Shaping a minibinder against a RelE/ParE family toxin

A tryptophan on a beta strand is the landmark of this binding site, which also takes in a long loop rich in tyrosines and charged side chains. The target is a RelE/ParE family toxin of a type II toxin-antitoxin system from the DPANN group, and the binder is a helical protein of 79 residues.

The target sequence is: MKKPVAVIYVGEAKEAHLRLQKIAEEEKSKGITNSDNQRILNSLKQKEEILKSDPQYGDHIPRKYLNRKIIKKYGTDSIWRLEITGFWRALYTLTGDVVEIQALILDIMNHDDYSKLFGYRKK

The starting binder is: MKGGKMNEEFYKFALMTVPGDEGILDEFLNMSDEERKEFLLEEKEAFIEALEYKALSKIKGEIAKEYLEIFLEFVKENQ

This is the structural model for those sequences.
């Protein structure tokens, strides 16, 4: 029997998610539809549903690519990457106990921020 | 490396688990066969780790298991 999965936005991801929600609400009140912010939020909602049924859907980042700064920033060495629309990415980790899996969304970032965080060019 | 089994689709699937992968994909596709072989063998533990985790997905798992089998055979043949 499959454990339930909760998707929870924490830390920087929680703040980013709240900002996106506020901006999208303001846009909607002004009659703006289908903005980049709204598309990102819709994609996040779709990916949340995917994670609830398939928490290992994302790409698990191999440990060798996680430097000390990344591990310290997120408090874990087990980090998954999830692609969002518009070249945005979310980072998440899986935790939980015998009765529940928690998919903790650690960060939501655009392509430039993601590339800076991982320092690809310094390989 | 086996002929068409490690095609461009395999590289895109496996390589997208490597952070900062957009520049690496272009470099990878432009490598000679010998350069790609050396890169894959140098990074084999990371690729195996990534594919083993991806094999746990309901959606991606069957494809990932197929790619993992192909990659493990490649590693075995080149050790």
């Amino acid at each position: 029997m499959k454990k339930p999965v909760a998707v929870i936005y924490v830390g920087e991801a929680k703040e980013a998610h709240l900002r996106l929600q506020k901006i999208a609400e303001e846009e909607k009140s002004k009659g703006i539809t289908n903005s980049d912010n709204q598309r990102i939020l819709n994609s996040l909602k779709q990916k949340e549903e995917i994670l609830k049924s398939d928490p290992q859907y994302g790409d698990h980042i191999p440990r060798k690519y996680l430097n000390r700064k990344i591990i310290k920033k997120y408090g874990t060495d087990s980090i998954w990457r999830l692609e969002i629309t518009g070249f945005w990415r979310a980072l998440y980790t899986l935790t939980g106990d015998v009765v529940e899996i928690q998919a903790l969304i650690l960060d939501i970032m655009n392509h430039d921020d993601y590339s800076k965080l991982f320092g690809y060019r310094k390989k | 490396m086996k002929g068409g089994k490690m095609n461009e689709e395999f590289y895109k699937f496996a390589l997208m688990t490597v952070p900062g992968d957009e520049g690496i994909l272009d470099e990878f596709l432009n490598m000679s066969d010998e350069e790609r072989k050396e890169f894959l063998l140098e990074e084999k533990e990371a690729f195996i780790e990534a594919l083993e985790y991806k094999a746990l997905s309901k959606i991606k798992g069957e494809i990932a298991k197929e790619y993992l089998e192909i990659f493990l055979e490649f590693v075995k043949e080149n050790q």

Every structure here is predicted, and every change in binding is a computational model's judgment of those structures rather than a measurement.

At the start, the binder's third helix lies along the target loop, from Q56 to Y65, and reaches the tryptophan, W80. The stretch after that helix meets target D54 and Y57, while the first and second helices reach target R81 and R89. Each candidate is made from the best design so far and compared with it.

1. What happens if the binder trades two acids for neutral polar residues, with E to S at position 22 and E to N at position 43? E22, in the second helix, forms a salt bridge with target R89, while E43, in the third, forms one with target K64 and hydrogen bonds to Y65. The candidate is predicted to bind worse and is set aside. S22 only grazes target H111, N43 is left with a hydrogen bond to K64, and binder K58 loses its bond to the backbone of target S53. Lost charge pairing is the likely cost, though this candidate cannot divide it between the replacements.

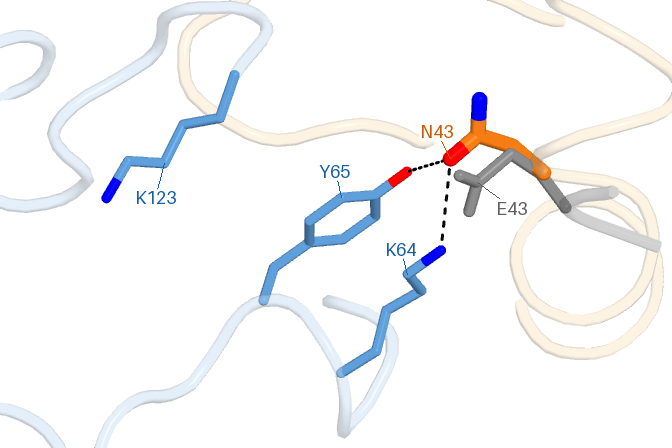
E to N at position 43 is shown with the old side chain in gray, the new one in orange, and target K64, Y65 and K123 in blue. These views use one predicted model apiece and draw its polar contacts as dashes; some don't hold up in repeat predictions, and the text doesn't count them.

2. Does a larger aromatic ring matter, as in F to W at position 39? F39 sits in the third helix and has no lasting contact with the target. The ranking is essentially unchanged, so F39 stays. The tryptophan finds no steady partner either, which probably leaves its extra surface with nothing to contribute.

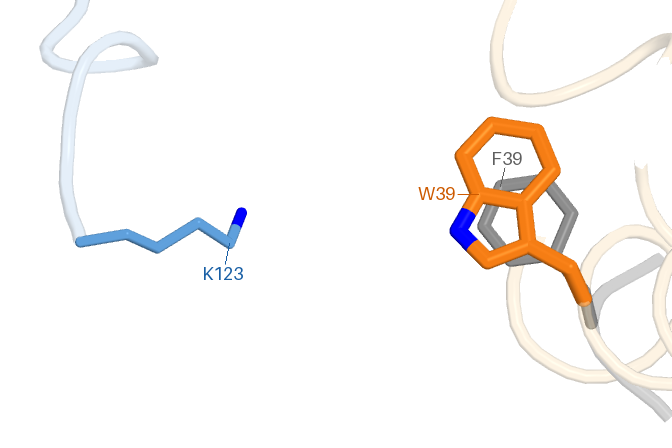
F to W at position 39 is shown with target K123.

3. What about G to L at position 20? This glycine, in the loop after the first helix, lightly brushes target Y114 and Y120. Predicted binding stays about level, and the glycine is retained. Leucine merely skims target R81 and Y120, so it probably buries little surface. Elsewhere, binder K54 gains contacts with target D59 and the backbone of Y57, to no evident benefit.

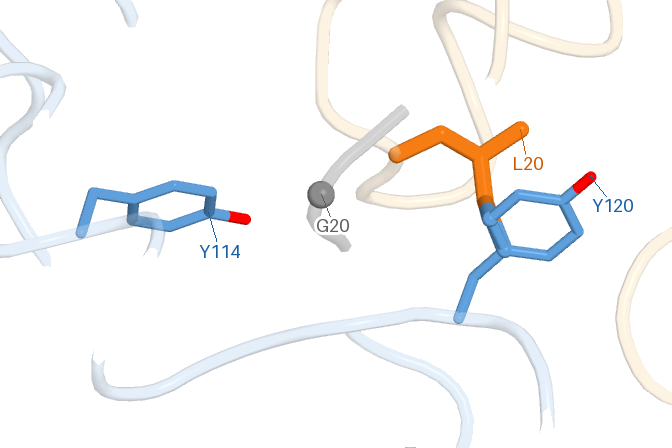
G to L at position 20 appears beside target Y114 and Y120.

4. How does the binder fare with E to A at position 22 and A to M at position 46? E22 pairs with target R89, and A46, in the third helix, rests against target P62, K64 and Y65. The modelled interface deteriorates, and neither replacement is kept. A22 has no stable contact, M46 meets the same residues that alanine did, and binder E43 loses its hydrogen bond to target Y65. The missing salt bridge, crowding by methionine, or both could be responsible.

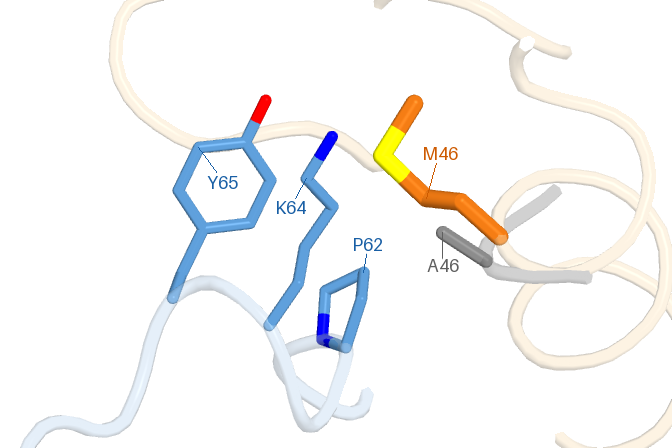
A to M at position 46 is drawn with target P62, K64 and Y65.

5. What would you expect from E to Q at position 22 with Y to L at position 53? E22 supplies the charge opposite target R89, and Y53, in the third helix, lies against target H60 and W80. This candidate ranks far worse and is dropped. The model cannot place it on the target with confidence, so there are no new contacts to read. Glutamine lacks the charge and leucine lacks the flat aromatic face, and losing these together may leave the binder poorly anchored.

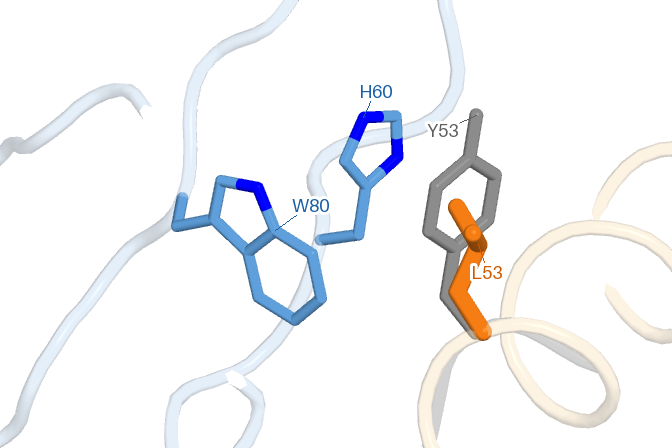
Y to L at position 53 is shown with target H60 and W80.

6. What does A to I at position 14 do? A14 belongs to the first helix and makes no steady contact with the target. The replacement is predicted to strengthen binding, giving a new best design so far. I14 also stays out of the interface, but binder P19 now leans on target Y120. The larger hydrophobic side chain may adjust how the helix sits, although the contacts do not establish this.

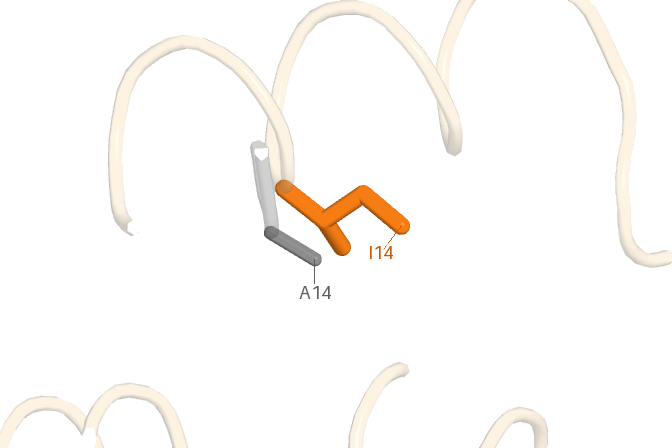
A to I at position 14 is shown, with no target residue near enough to draw.

7. If the charges are preserved, how much do E to D at position 49 and K to R at position 60 matter? E49, in the third helix, lies against target P62 and hydrogen bonds to the backbone of R63, while K60, in the fourth, rests on target Y57. The pair is expected to reduce affinity sharply and is discarded. R60 keeps the packing and adds a hydrogen bond to Y57 and a salt bridge with target D59, but D49 scarcely reaches target H60 and P62. The shorter acid's lost backbone bond is a plausible cause, though neither replacement is tested alone.

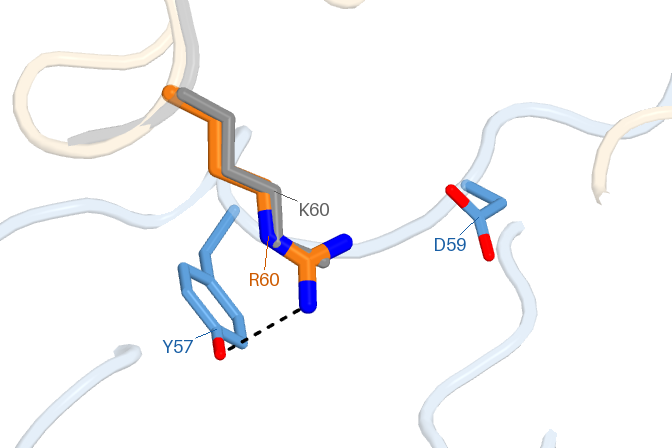
K to R at position 60 appears with target Y57 and D59.

8. What follows from Y to S at position 53 and I to K at position 59? Y53 meets target H60 and W80, and I59, in the loop after the third helix, nestles against target D54 and Y57 while its backbone bonds to D54. The candidate is predicted to bind far worse and goes no further. S53 retains H60 but loses W80, and K59 keeps the backbone bond and Y57 but no longer packs against D54. Binder P19 leaves target Y120, while binder E22 gains a hydrogen bond to target H111. Reduced nonpolar packing at either replaced position could explain the decline.

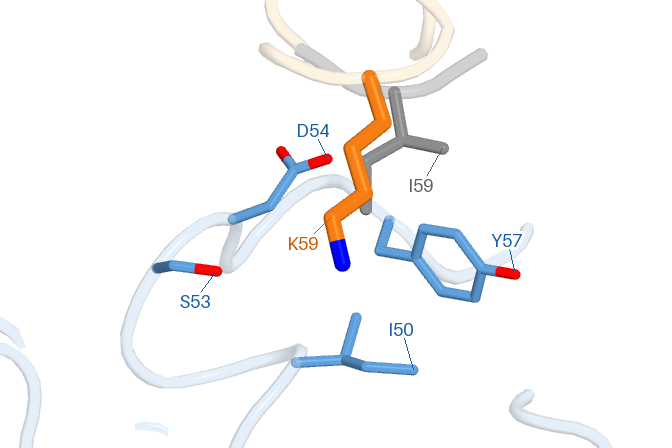
I to K at position 59 is drawn among target I50, S53, D54 and Y57.

9. And E to N at position 43 on its own? The glutamate holds target K64 through a salt bridge and Y65 through a hydrogen bond. This replacement is predicted to weaken binding, so E43 remains. Asparagine manages only a hydrogen bond to K64, and binder P19 again slips off target Y120. With the change isolated, we can infer that this spot favors glutamate's charge, its reach, or both.

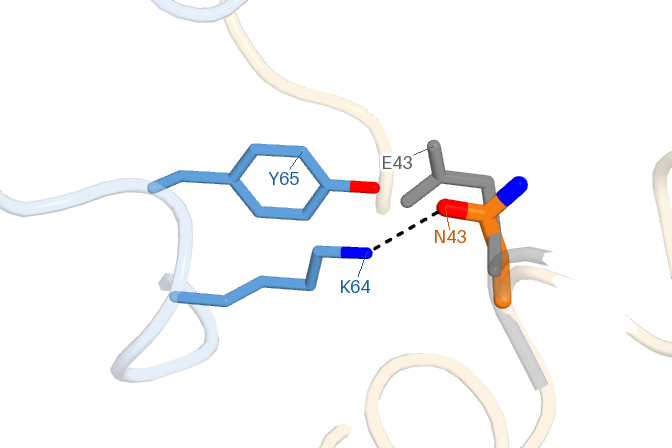
E to N at position 43 is shown beside target K64 and Y65.

10. How does the third helix respond to A to V at position 50? A50 sits against target P62. The candidate ranks worse, and alanine stays. Valine touches the same proline and gains no partner, while the contact between binder P19 and target Y120 disappears. A beta-branched side chain may fit awkwardly here, and it generally suits a helix less well than alanine does.

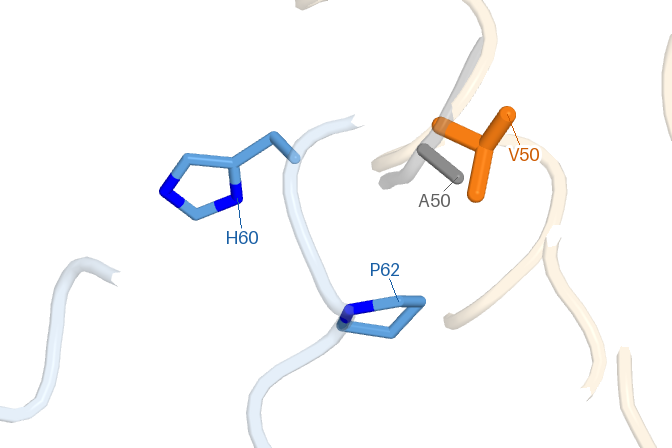
A to V at position 50 appears with target H60 and P62.

11. What comes of E to W at position 42 together with I to L at position 59? E42, in the third helix, only brushes target K64, whereas I59 packs against target D54 and Y57 and bonds to D54 through its backbone. Predicted binding is far worse, and both replacements are left behind. No reliable arrangement of the complex emerges, so contacts cannot explain the result. Tryptophan's bulk, the lost charge and leucine's different branching are all possible causes.

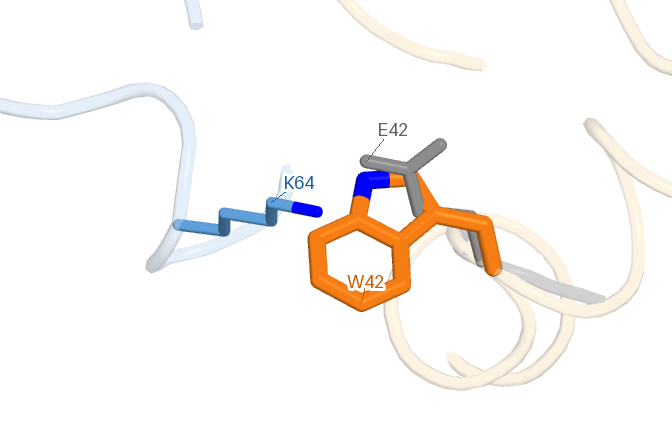
E to W at position 42 is shown near target K64, with the candidate laid onto the earlier design's pose.

12. Does L to V at position 15 make a difference? L15, in the first helix, has no persistent contact with the target. The modelled interface improves, and this becomes the best design so far, carrying I14 and V15. Valine has no steady contact either, but the backbone of binder P19 now hydrogen bonds to target R81 and Y114, and binder D21 bonds to target S115. The effect seems indirect, perhaps a shift that presents the neighboring backbone more favorably.

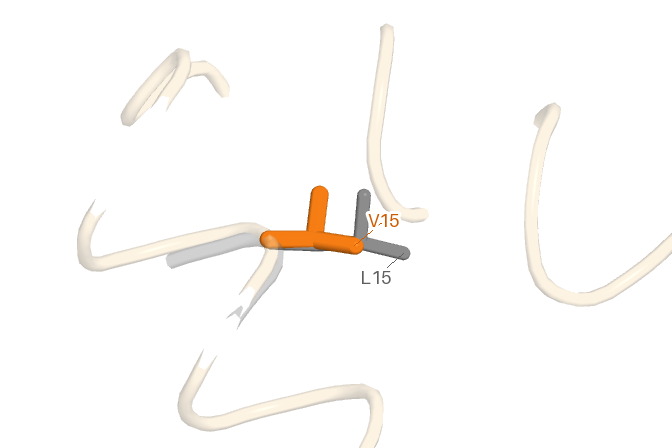
L to V at position 15 is shown, with no target residue close enough to include.

13. What about G to S at position 4? This glycine lies in the binder's opening loop, without a regular partner on the target. The candidate ranks about the same and is not adopted. Serine also makes no steady contact, which probably explains the indifference, even though binder V18 regains a contact with target Y65.

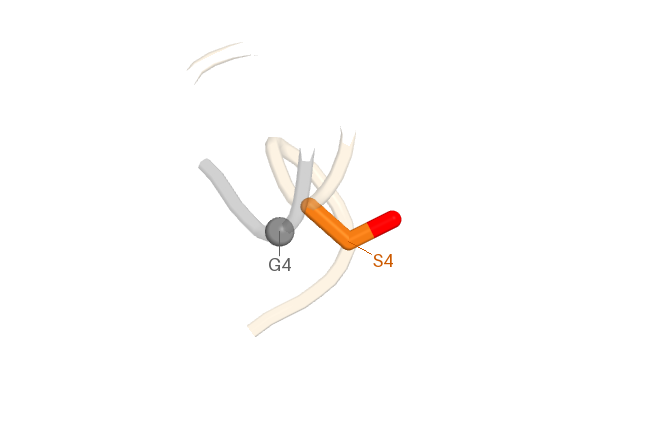
G to S at position 4 appears without target residues, as none is near enough to draw.

14. Where do P to F at position 19 and G to E at position 23 lead? P19, at the end of the first helix, bonds through its backbone to target R81 and Y114, while G23, in the second, has no stable contact. Together they are expected to enhance affinity, and both join the best design so far. F19 preserves the backbone bonds and lays its ring against target Y65 and Y120, and E23 rests on target H111. Binder V18 picks up Y65, while binder A50 loses target P62. Aromatic packing is an attractive explanation, but glutamate adds a contact and may steady its helix, so the credit belongs to the pair.

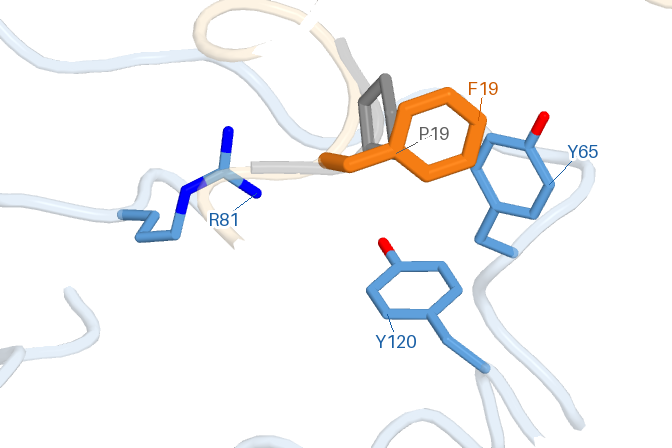
P to F at position 19 is drawn with target Y65, R81 and Y120.

15. What is the effect of D to S at position 21? D21, in the loop between the first two helices, hydrogen bonds to target S115. Expected affinity hardly moves, and the best design so far stays as it is. Serine gives up that bond and just grazes target R89, suggesting that the bond to S115 is worth little.

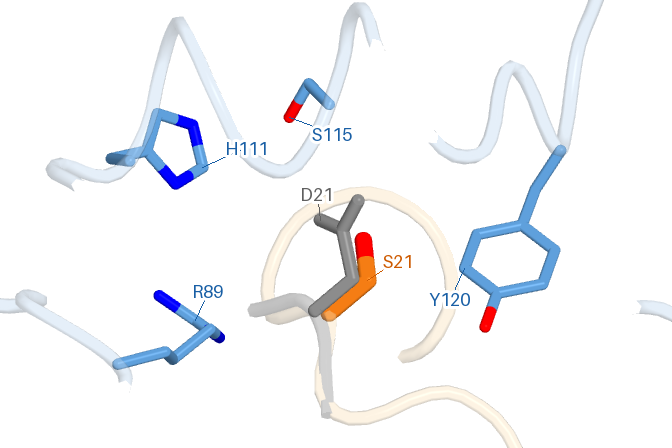
D to S at position 21 is shown with target R89, H111, S115 and Y120.

16. What if D to S at position 21 comes with K to A at position 54? D21 bonds to target S115, and K54, in the third helix, packs and forms a salt bridge with target D59 while bonding to the backbone of Y57 and G58. The candidate is predicted to bind better, and both replacements are kept. Neither new residue has a steady contact, but binder K60 gains a hydrogen bond to the backbone of target Y57, binder E23 bonds to target H111, and binder V18 reaches target P62. Since the serine alone makes little difference, the gain probably comes from A54, by itself or in combination. Removing one lysine may let another, K60, settle against the same target loop.

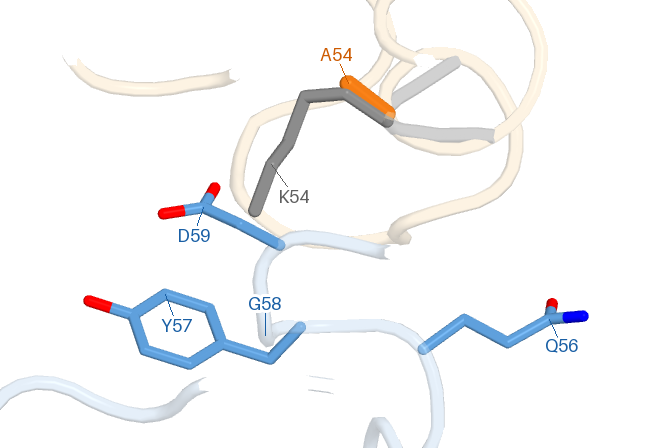
K to A at position 54 appears beside target Q56, Y57, G58 and D59.

Candidate 16 is the best design overall. It carries I14, V15, F19, S21, E23 and A54, ranks far better than the start, and has a confidently predicted interface.

Its sequence is: MKGGKMNEEFYKFIVMTVFGSEEILDEFLNMSDEERKEFLLEEKEAFIEALEYAALSKIKGEIAKEYLEIFLEFVKENQ

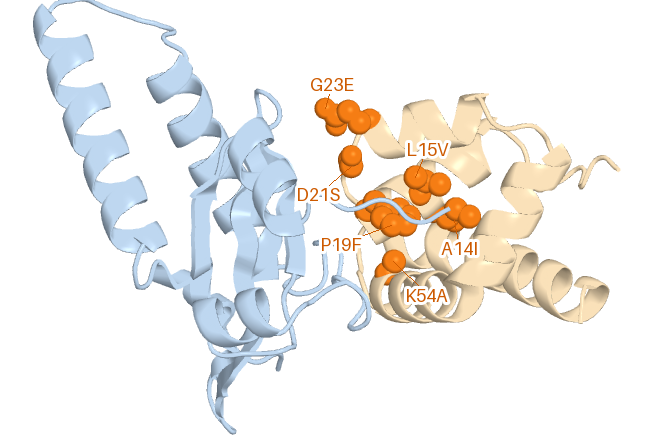
The whole final complex is shown with the target in pale blue, the binder in pale orange, and the side chains that differ from the start as orange spheres.

So what does this target want from a binder? Along the third helix, the predictions favor glutamate at position 43 for target K64 and Y65, and alanine over valine at position 50. They also favor keeping a small residue at 46, a long acid at 49 for the backbone of target R63, and an aromatic ring at 53 for target H60 and W80. The same holds for an acid at 22 facing target R89 and isoleucine at 59 beside target Y57, although the evidence for these five positions comes only from paired replacements.

Backbone hydrogen bonds carry much of the remaining interface, linking binder positions 16 to 20 with target R81, R89 and Y114, and positions 58 to 60 with the target stretch from S53 to G58. Around the first group, the predictions favor isoleucine at 14 and valine at 15, apparently as indirect support, and phenylalanine at 19 together with glutamate at 23. Near the second they favor alanine at 54, tested alongside serine at 21, with lysine at 60 pairing with target D59.

The predictions argue against shortening or neutralizing the acids at 22, 43 and 49, removing the ring at 53, or enlarging the alanines beside target P62. They also give no assurance that an extra contact helps, since a candidate can gain a salt bridge and rank far worse, while another gives one up and ranks better.